Interviewer: What surface does this nanobody cover on its target, a carrier domain-containing protein from Pseudomonas?

The target sequence is: MCSATAAALQTQVMNDVLGLCARLLKVTQEQLHAGQNFFALGGSSLQALQLCALLEQRHPQLCGEDGIDLTLIVGTATLGEFVDALLQGAVGRPVGAISEGEL

The starting nanobody is: QVQLVETGGGLVQPGGSLRLSCTASGFTSDNAYERWVRQAPGKGLEWLSGIIVGTGLPTYADSVKGRFTISRDNAKNTLYLQMNSLQPDDTAVYFCAAFYLPSRRGRSFANIIDYWGQGTQVTVSS

A model of the two together, with the target as the first chain:
Amino acid sequence: MCSATAAALQTQVMNDVLGLCARLLKVTQEQLHAGQNFFALGGSSLQALQLCALLEQRHPQLCGEDGIDLTLIVGTATLGEFVDALLQGAVGRPVGAISEGEL
Amino acid sequence: QVQLVETGGGLVQPGGSLRLSCTASGFTSDNAYERWVRQAPGKGLEWLSGIIVGTGLPTYADSVKGRFTISRDNAKNTLYLQMNSLQPDDTAVYFCAAFYLPSRRGRSFANIIDYWGQGTQVTVSS
């Protein structure tokens, strides 16, 4: 269940990140692209924490027990690289689980 | 008490270079994010570059990539911005800013306090 759906998961997570950034930064999602940097868009340190918290709620399977590491957003040049880093953590596990923490 | 102090600004001709310094006192951590931000006259803040203190991993805005280099001297607790190929639209007040990265374990919040220097003027003019 992980082959072709890995690309679908990347697209879903990327879209969620762009949507959350649009909400937090009060811009339209059409103004946002995977190649942009959160802080170059005017994001604050508080908003970066809020982004991570919202993503943990939507995609708990991408988190370790300690949640999303804030160093991922500050240490990557683009939102696309941030999403790729999140997924690299998830992909590296021997996983049979397909479920997500929807509510 | 945390203090960030920028130095190294000044007047430079187009095509010239400057190196900015930001010396921190009372701010010591292997787990912090430090960055340079500028504000041109009448404009908002523009993030330029950041570095994670512990790893030394730099990131850059597209507008300065290839021209600016962020670096850090951990022994001096000093952040640098080497600026090359300066042009008149680089004229701005340049700030350093920093915050401690919260602990991943527990995620209970230390408040994120964002520390800022008072800025140093860079003017690029013939």

Designer: It covers a patch of helices and adjoining loops. The target offers hydrophobic side chains there, including Phe39, Leu46, Leu49, Leu70 and Val74, among polar Ser45 and Thr71 and acidic Glu56 and Asp66. All structures and binding effects here are computed rather than measured, so they may be mistaken.

Interviewer: With the start as our working design, what does Asp114→His in the binder's CDR3 loop do?

Designer: It is computed to be strongly unfavorable. Asp114 only grazes target Ser45, and the variant has no reliable pose. So light a contact hardly explains the loss, though the small acidic group may suit the serine hydroxyl.

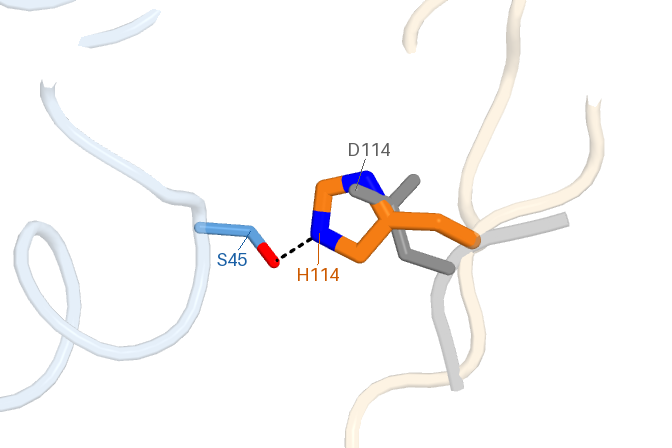
Asp114→His beside target Ser45, with the old side chain gray, the new one orange and the target's residues blue. In every panel, a dashed line is a polar contact in that particular model; some don't hold up in repeat predictions, and the text doesn't count them.

Interviewer: What about Pro102→Val with Arg105→Lys, both in CDR3?

Designer: That variant is expected to be a weaker binder. Pro102 rests on target Leu70 and Arg105 brushes target Asp66, while their replacements cannot be placed with confidence. Proline's rigidity may help shape the loop, but either mutation could be responsible.

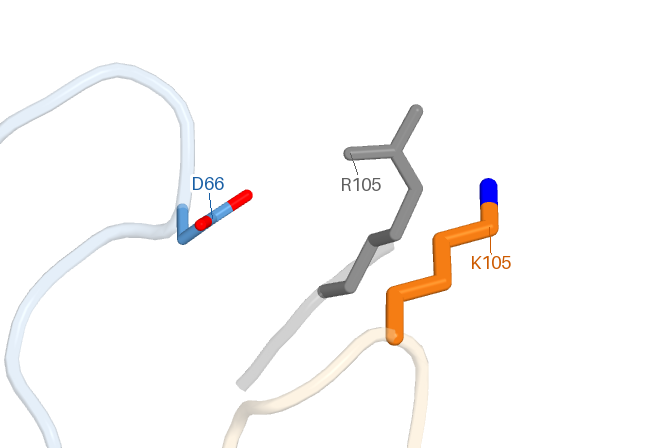
Arg105→Lys beside target Asp66.

Interviewer: And Tyr33→Ile in CDR1?

Designer: A much weaker binder is expected. Tyr33 packs against target Val74, and with isoleucine the pose becomes uncertain. A shorter, branched side chain probably cannot replace the broad aromatic ring.

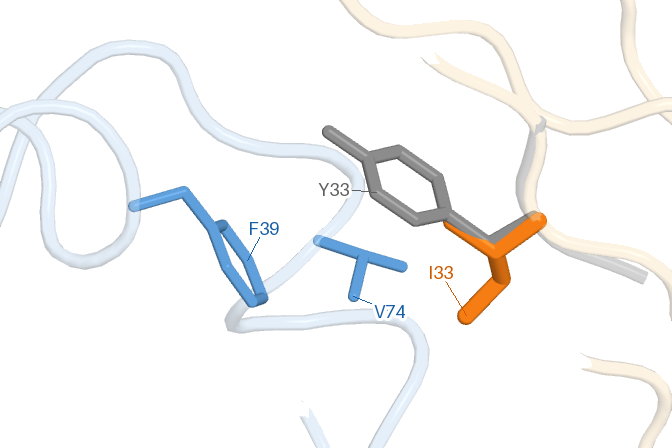
Tyr33→Ile overlaid on the earlier pose, with target Phe39 and Val74.

Interviewer: How does Arg104→Ser in CDR3 fare?

Designer: It is computed to be about neutral, so the working design stays. Arg104 lies against target Asp66 and Asp69, forming a salt bridge with the latter, whereas serine just reaches Asp66. The bridge seems to add little, perhaps because water competes for both charges.

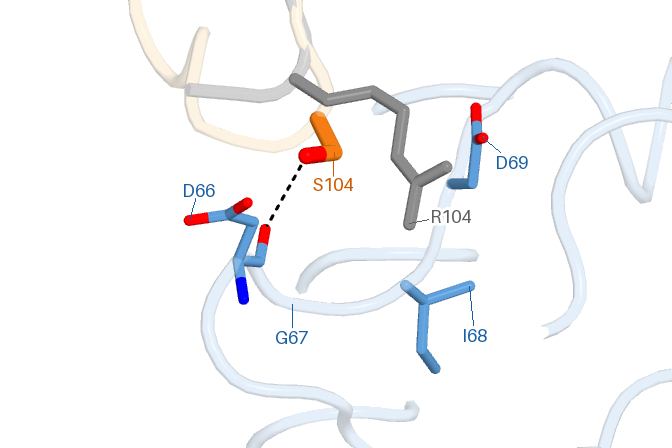
Arg104→Ser with target Asp66, Gly67, Ile68 and Asp69.

Interviewer: What happens with Ala32→Tyr in CDR1?

Designer: This step is computed to be favorable, and Tyr32 joins the working design. Neither residue holds a steady contact with the target, but the pose shifts and binder Ile52 gains packing against target Thr71. The benefit may be indirect, through how the loops sit.

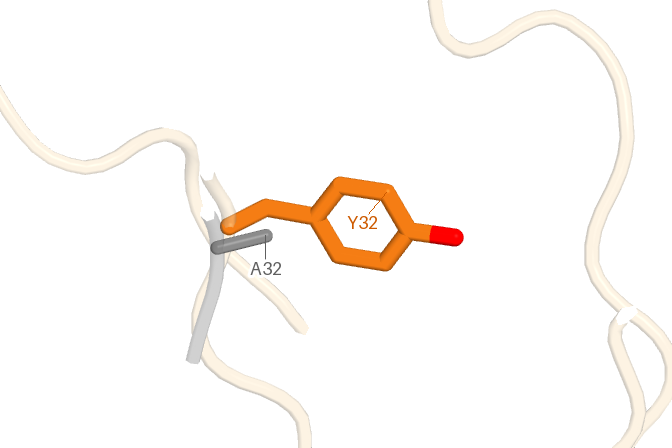
Ala32→Tyr, with the old binder overlaid on the new pose and no target residue near enough to draw.

Interviewer: And Leu101→Glu in CDR3?

Designer: It is expected to give a far weaker binder. Leu101 sits against target Leu70 and Thr71, and the glutamate variant finds no dependable pose. Burying a charge beside the target's leucine is probably costly.

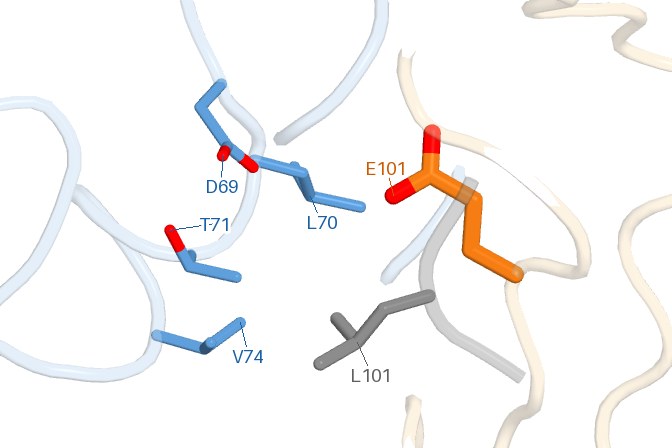
Leu101→Glu overlaid on the earlier pose, with target Asp69, Leu70, Thr71 and Val74.

Interviewer: What about Leu101→Asn together with Pro102→Ser?

Designer: The pair is computed to be highly unfavorable. Both original residues cover target Leu70, and the variant's placement is uncertain. Small polar groups would likely shield that leucine poorly, though their separate effects are unknown.

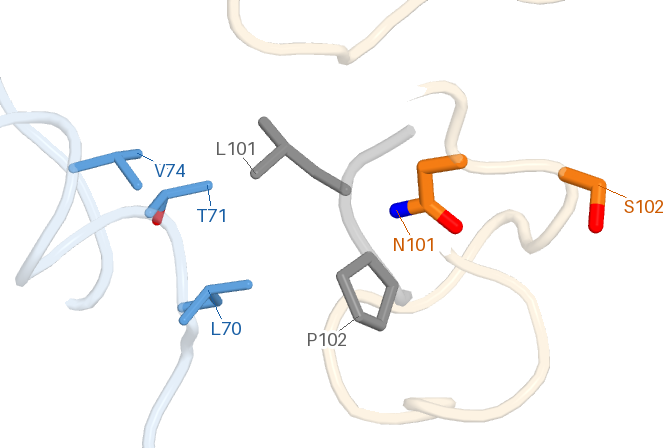
Leu101→Asn and Pro102→Ser overlaid on the earlier pose, with target Leu70, Thr71 and Val74.

Interviewer: How do Arg104→Gly and Ile112→Phe, both in CDR3, compare?

Designer: A stronger binder is expected, and both are carried forward. Glycine gives up packing on target Asp69 and only skims target Asp66. Phe112 keeps isoleucine's contacts with target Ser45 and Leu49 and adds Leu46. The pose shifts too, with binder Leu101 trading target Thr71 for Val74. The larger ring plausibly covers the leucines more fully, but neither mutation can take the credit alone.

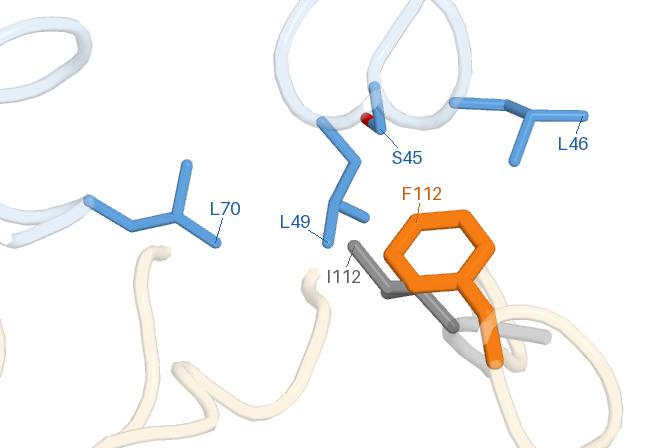
Ile112→Phe with target Ser45, Leu46, Leu49 and Leu70.

Interviewer: And Phe99→Tyr with Leu101→Asn, in the same loop?

Designer: Together they are computed to be very unfavorable. Phe99 rests on target Ser45 and Leu101 on target Val74, and no trustworthy pose emerges for the variant. Both mutations add polar groups that may lack partners when buried, so tyrosine alone cannot be blamed.

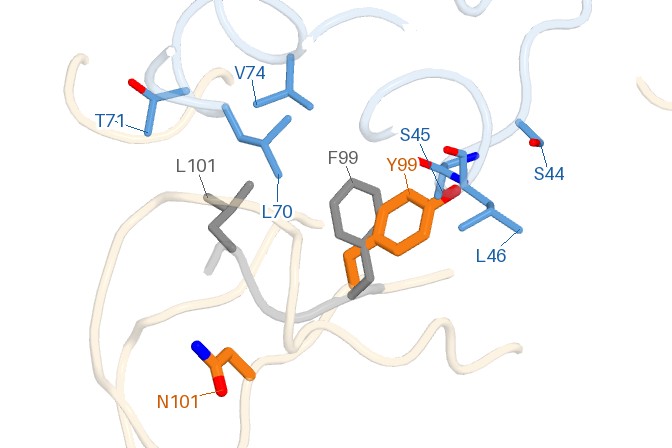
Phe99→Tyr and Leu101→Asn overlaid on the earlier pose, with target residues including Ser45, Leu70 and Val74.

Interviewer: What does Tyr33→Val do?

Designer: This variant is expected to be a much weaker binder. Valine still meets target Val74, as tyrosine does, but binder Leu101 loses its contact with that residue. The ring may both fill space and support neighboring packing, which would also fit the isoleucine result.

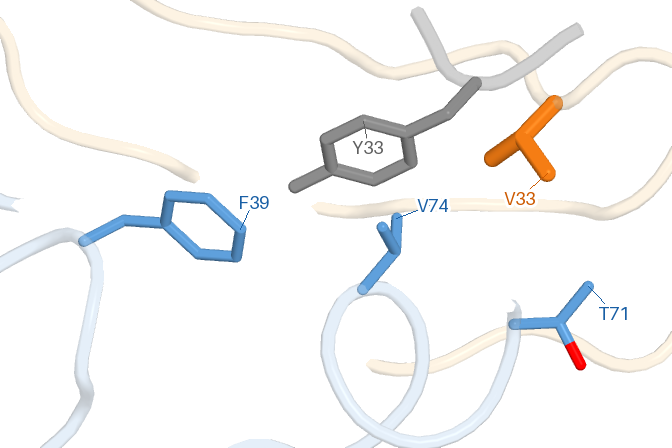
Tyr33→Val with target Phe39, Thr71 and Val74.

Interviewer: What about Thr55→Ile in CDR2?

Designer: It is computed to be favorable and enters the working design. Threonine has no lasting target contact, while isoleucine lightly touches target Thr71. Extra nonpolar surface at the rim may help, although that touch is a thin explanation.

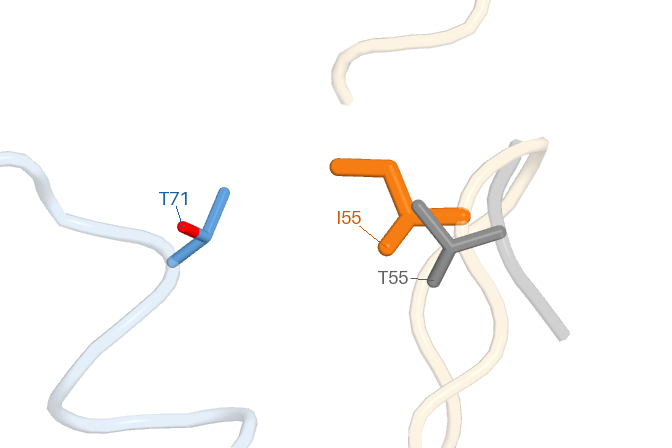
Thr55→Ile beside target Thr71.

Interviewer: And Thr59→Glu, also in CDR2?

Designer: The expected result is a far weaker binder. Thr59 fits against target Thr76 and Ala77, and with glutamate the pose is unresolved. A longer, charged side chain may not fit so close to that target loop.

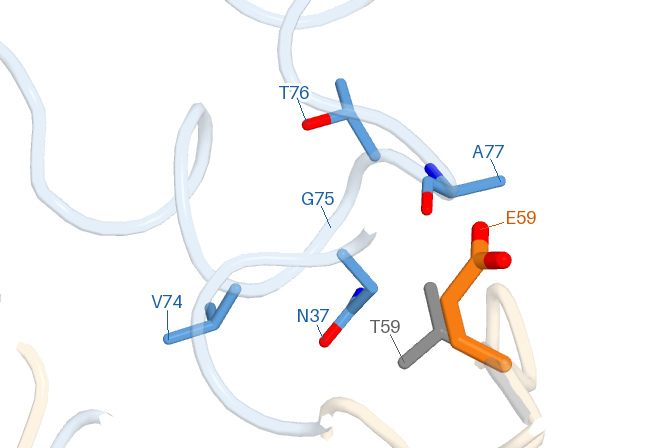
Thr59→Glu with target Asn37, Val74, Gly75, Thr76 and Ala77.

Interviewer: How does Tyr33→Leu fare alongside Leu57→Ile in CDR2?

Designer: This step is computed to be strongly unfavorable. In the working design, Tyr33 contacts target Phe39 and Val74, and Leu57 lies over target Gly75. The variant cannot be placed reliably. Losing the ring is a likely cause, given the other replacements of Tyr33, but Leu57→Ile may contribute.

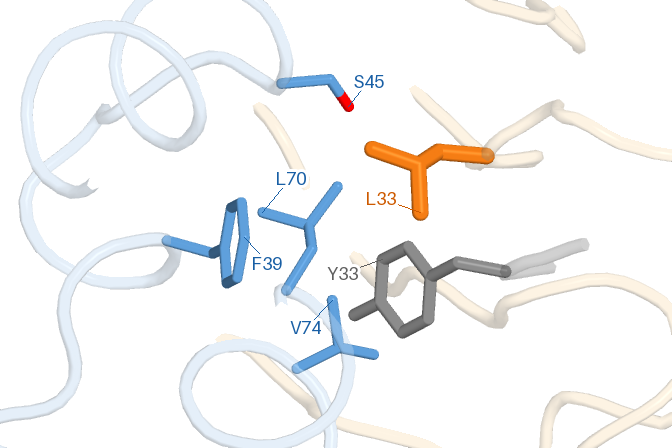
Tyr33→Leu with target Phe39, Ser45, Leu70 and Val74.

Interviewer: What happens with Ile52→Asn in CDR2?

Designer: It is expected to make a much weaker binder. Isoleucine packs against target Thr71 and Val74, which asparagine scarcely reaches. Binder Leu57 also loses target Gly75, although binder Pro102 gains target Leu49. The polar amide seems a poor substitute for close hydrophobic packing.

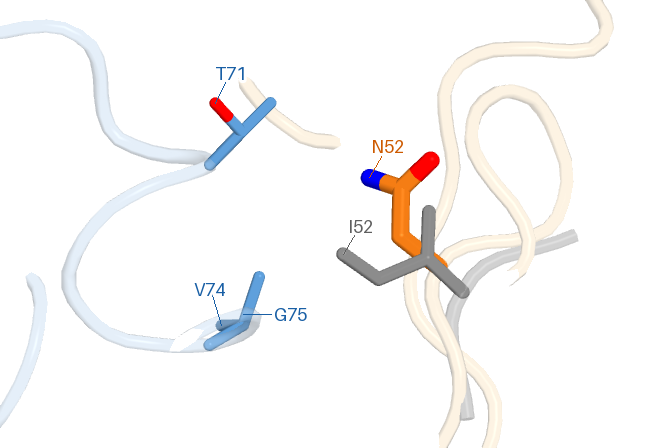
Ile52→Asn with target Thr71, Val74 and Gly75.

Interviewer: And Leu57→His with Asp114→Ile?

Designer: The combination is computed to be very unfavorable. Leu57 covers target Gly75, and Asp114 now hydrogen bonds to target Ser45, while the variant has no clear pose. Isoleucine's side chain cannot make that bond, and the earlier histidine result at 114 also suggests that aspartate matters. The share due to Leu57→His is unknown.

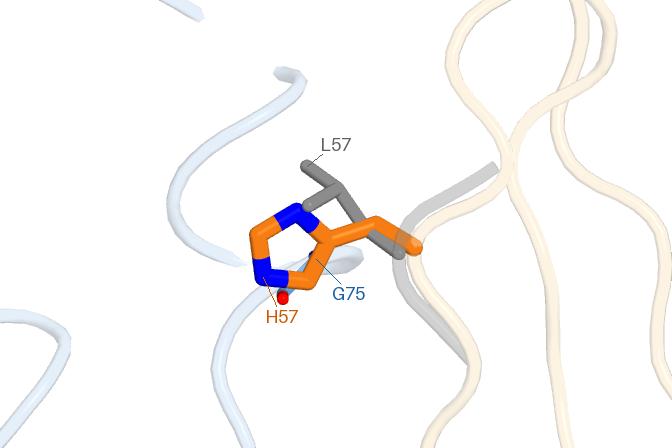
Leu57→His overlaid on the earlier pose, with target Gly75.

Interviewer: What about Phe109→Leu in CDR3?

Designer: Binding is expected to be about unchanged, and the working design keeps Phe109. Leucine retains the packing on target Leu46 and Leu49 and adds Gln50, while a backbone hydrogen bond between binder Arg105 and target Asp66 is lost. Hydrophobic bulk appears to suffice here without a ring.

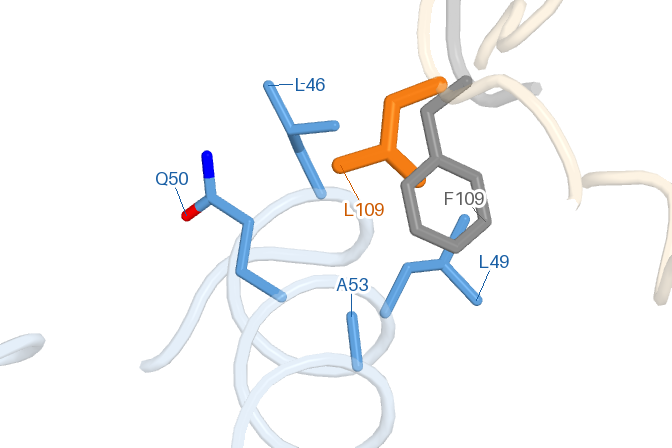
Phe109→Leu with target Leu46, Leu49, Gln50 and Ala53.

Interviewer: Which design comes out best overall?

Designer: The one carrying Ala32→Tyr, Thr55→Ile, Arg104→Gly and Ile112→Phe. It is expected to be a much stronger binder than the start, and its interface is predicted with confidence.

Its sequence is: QVQLVETGGGLVQPGGSLRLSCTASGFTSDNYYERWVRQAPGKGLEWLSGIIVGIGLPTYADSVKGRFTISRDNAKNTLYLQMNSLQPDDTAVYFCAAFYLPSGRGRSFANFIDYWGQGTQVTVSS

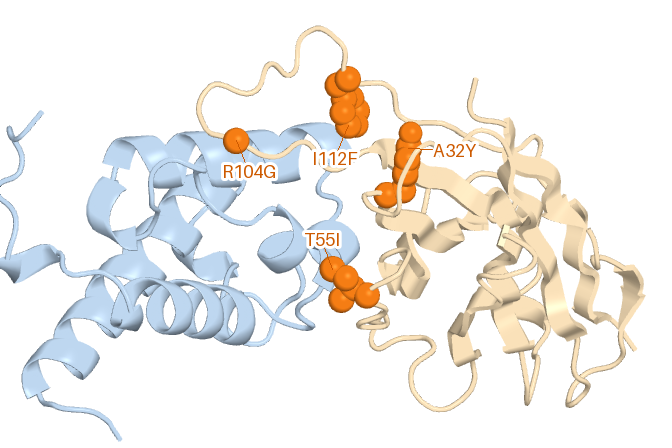
The whole final complex, with the target pale blue, the binder pale orange and the side chains that differ from the start as orange spheres.

Interviewer: So what does this target want from a binder?

Designer: The predictions favor hydrophobic cover around target Phe39, Leu70 and Val74. On the binder, that means the aromatic ring of Tyr33 and nonpolar side chains at Ile52 and Leu101, with Pro102 alongside. Over target Leu46 and Leu49, they accept phenylalanine or leucine at binder position 109 and favor Phe112 when paired with Gly104. They also prefer binder Tyr32 and Ile55, despite little or no direct contact.

Among the binder's polar residues, they favor compact Thr59 against target Thr76 and Ala77, and Asp114 as a hydrogen-bond partner for target Ser45. The salt bridge from binder position 104 appears dispensable. The model also has binder Trp47 on target Phe39, binder Arg35 bonded to target Ser45 and binder Arg107 paired with target Glu56, though no step tests them.

The changes to avoid, by these predictions, are smaller aliphatic residues at binder position 33, polar or charged ones at 52 and 101, glutamate at 59, and replacing the aspartate at 114.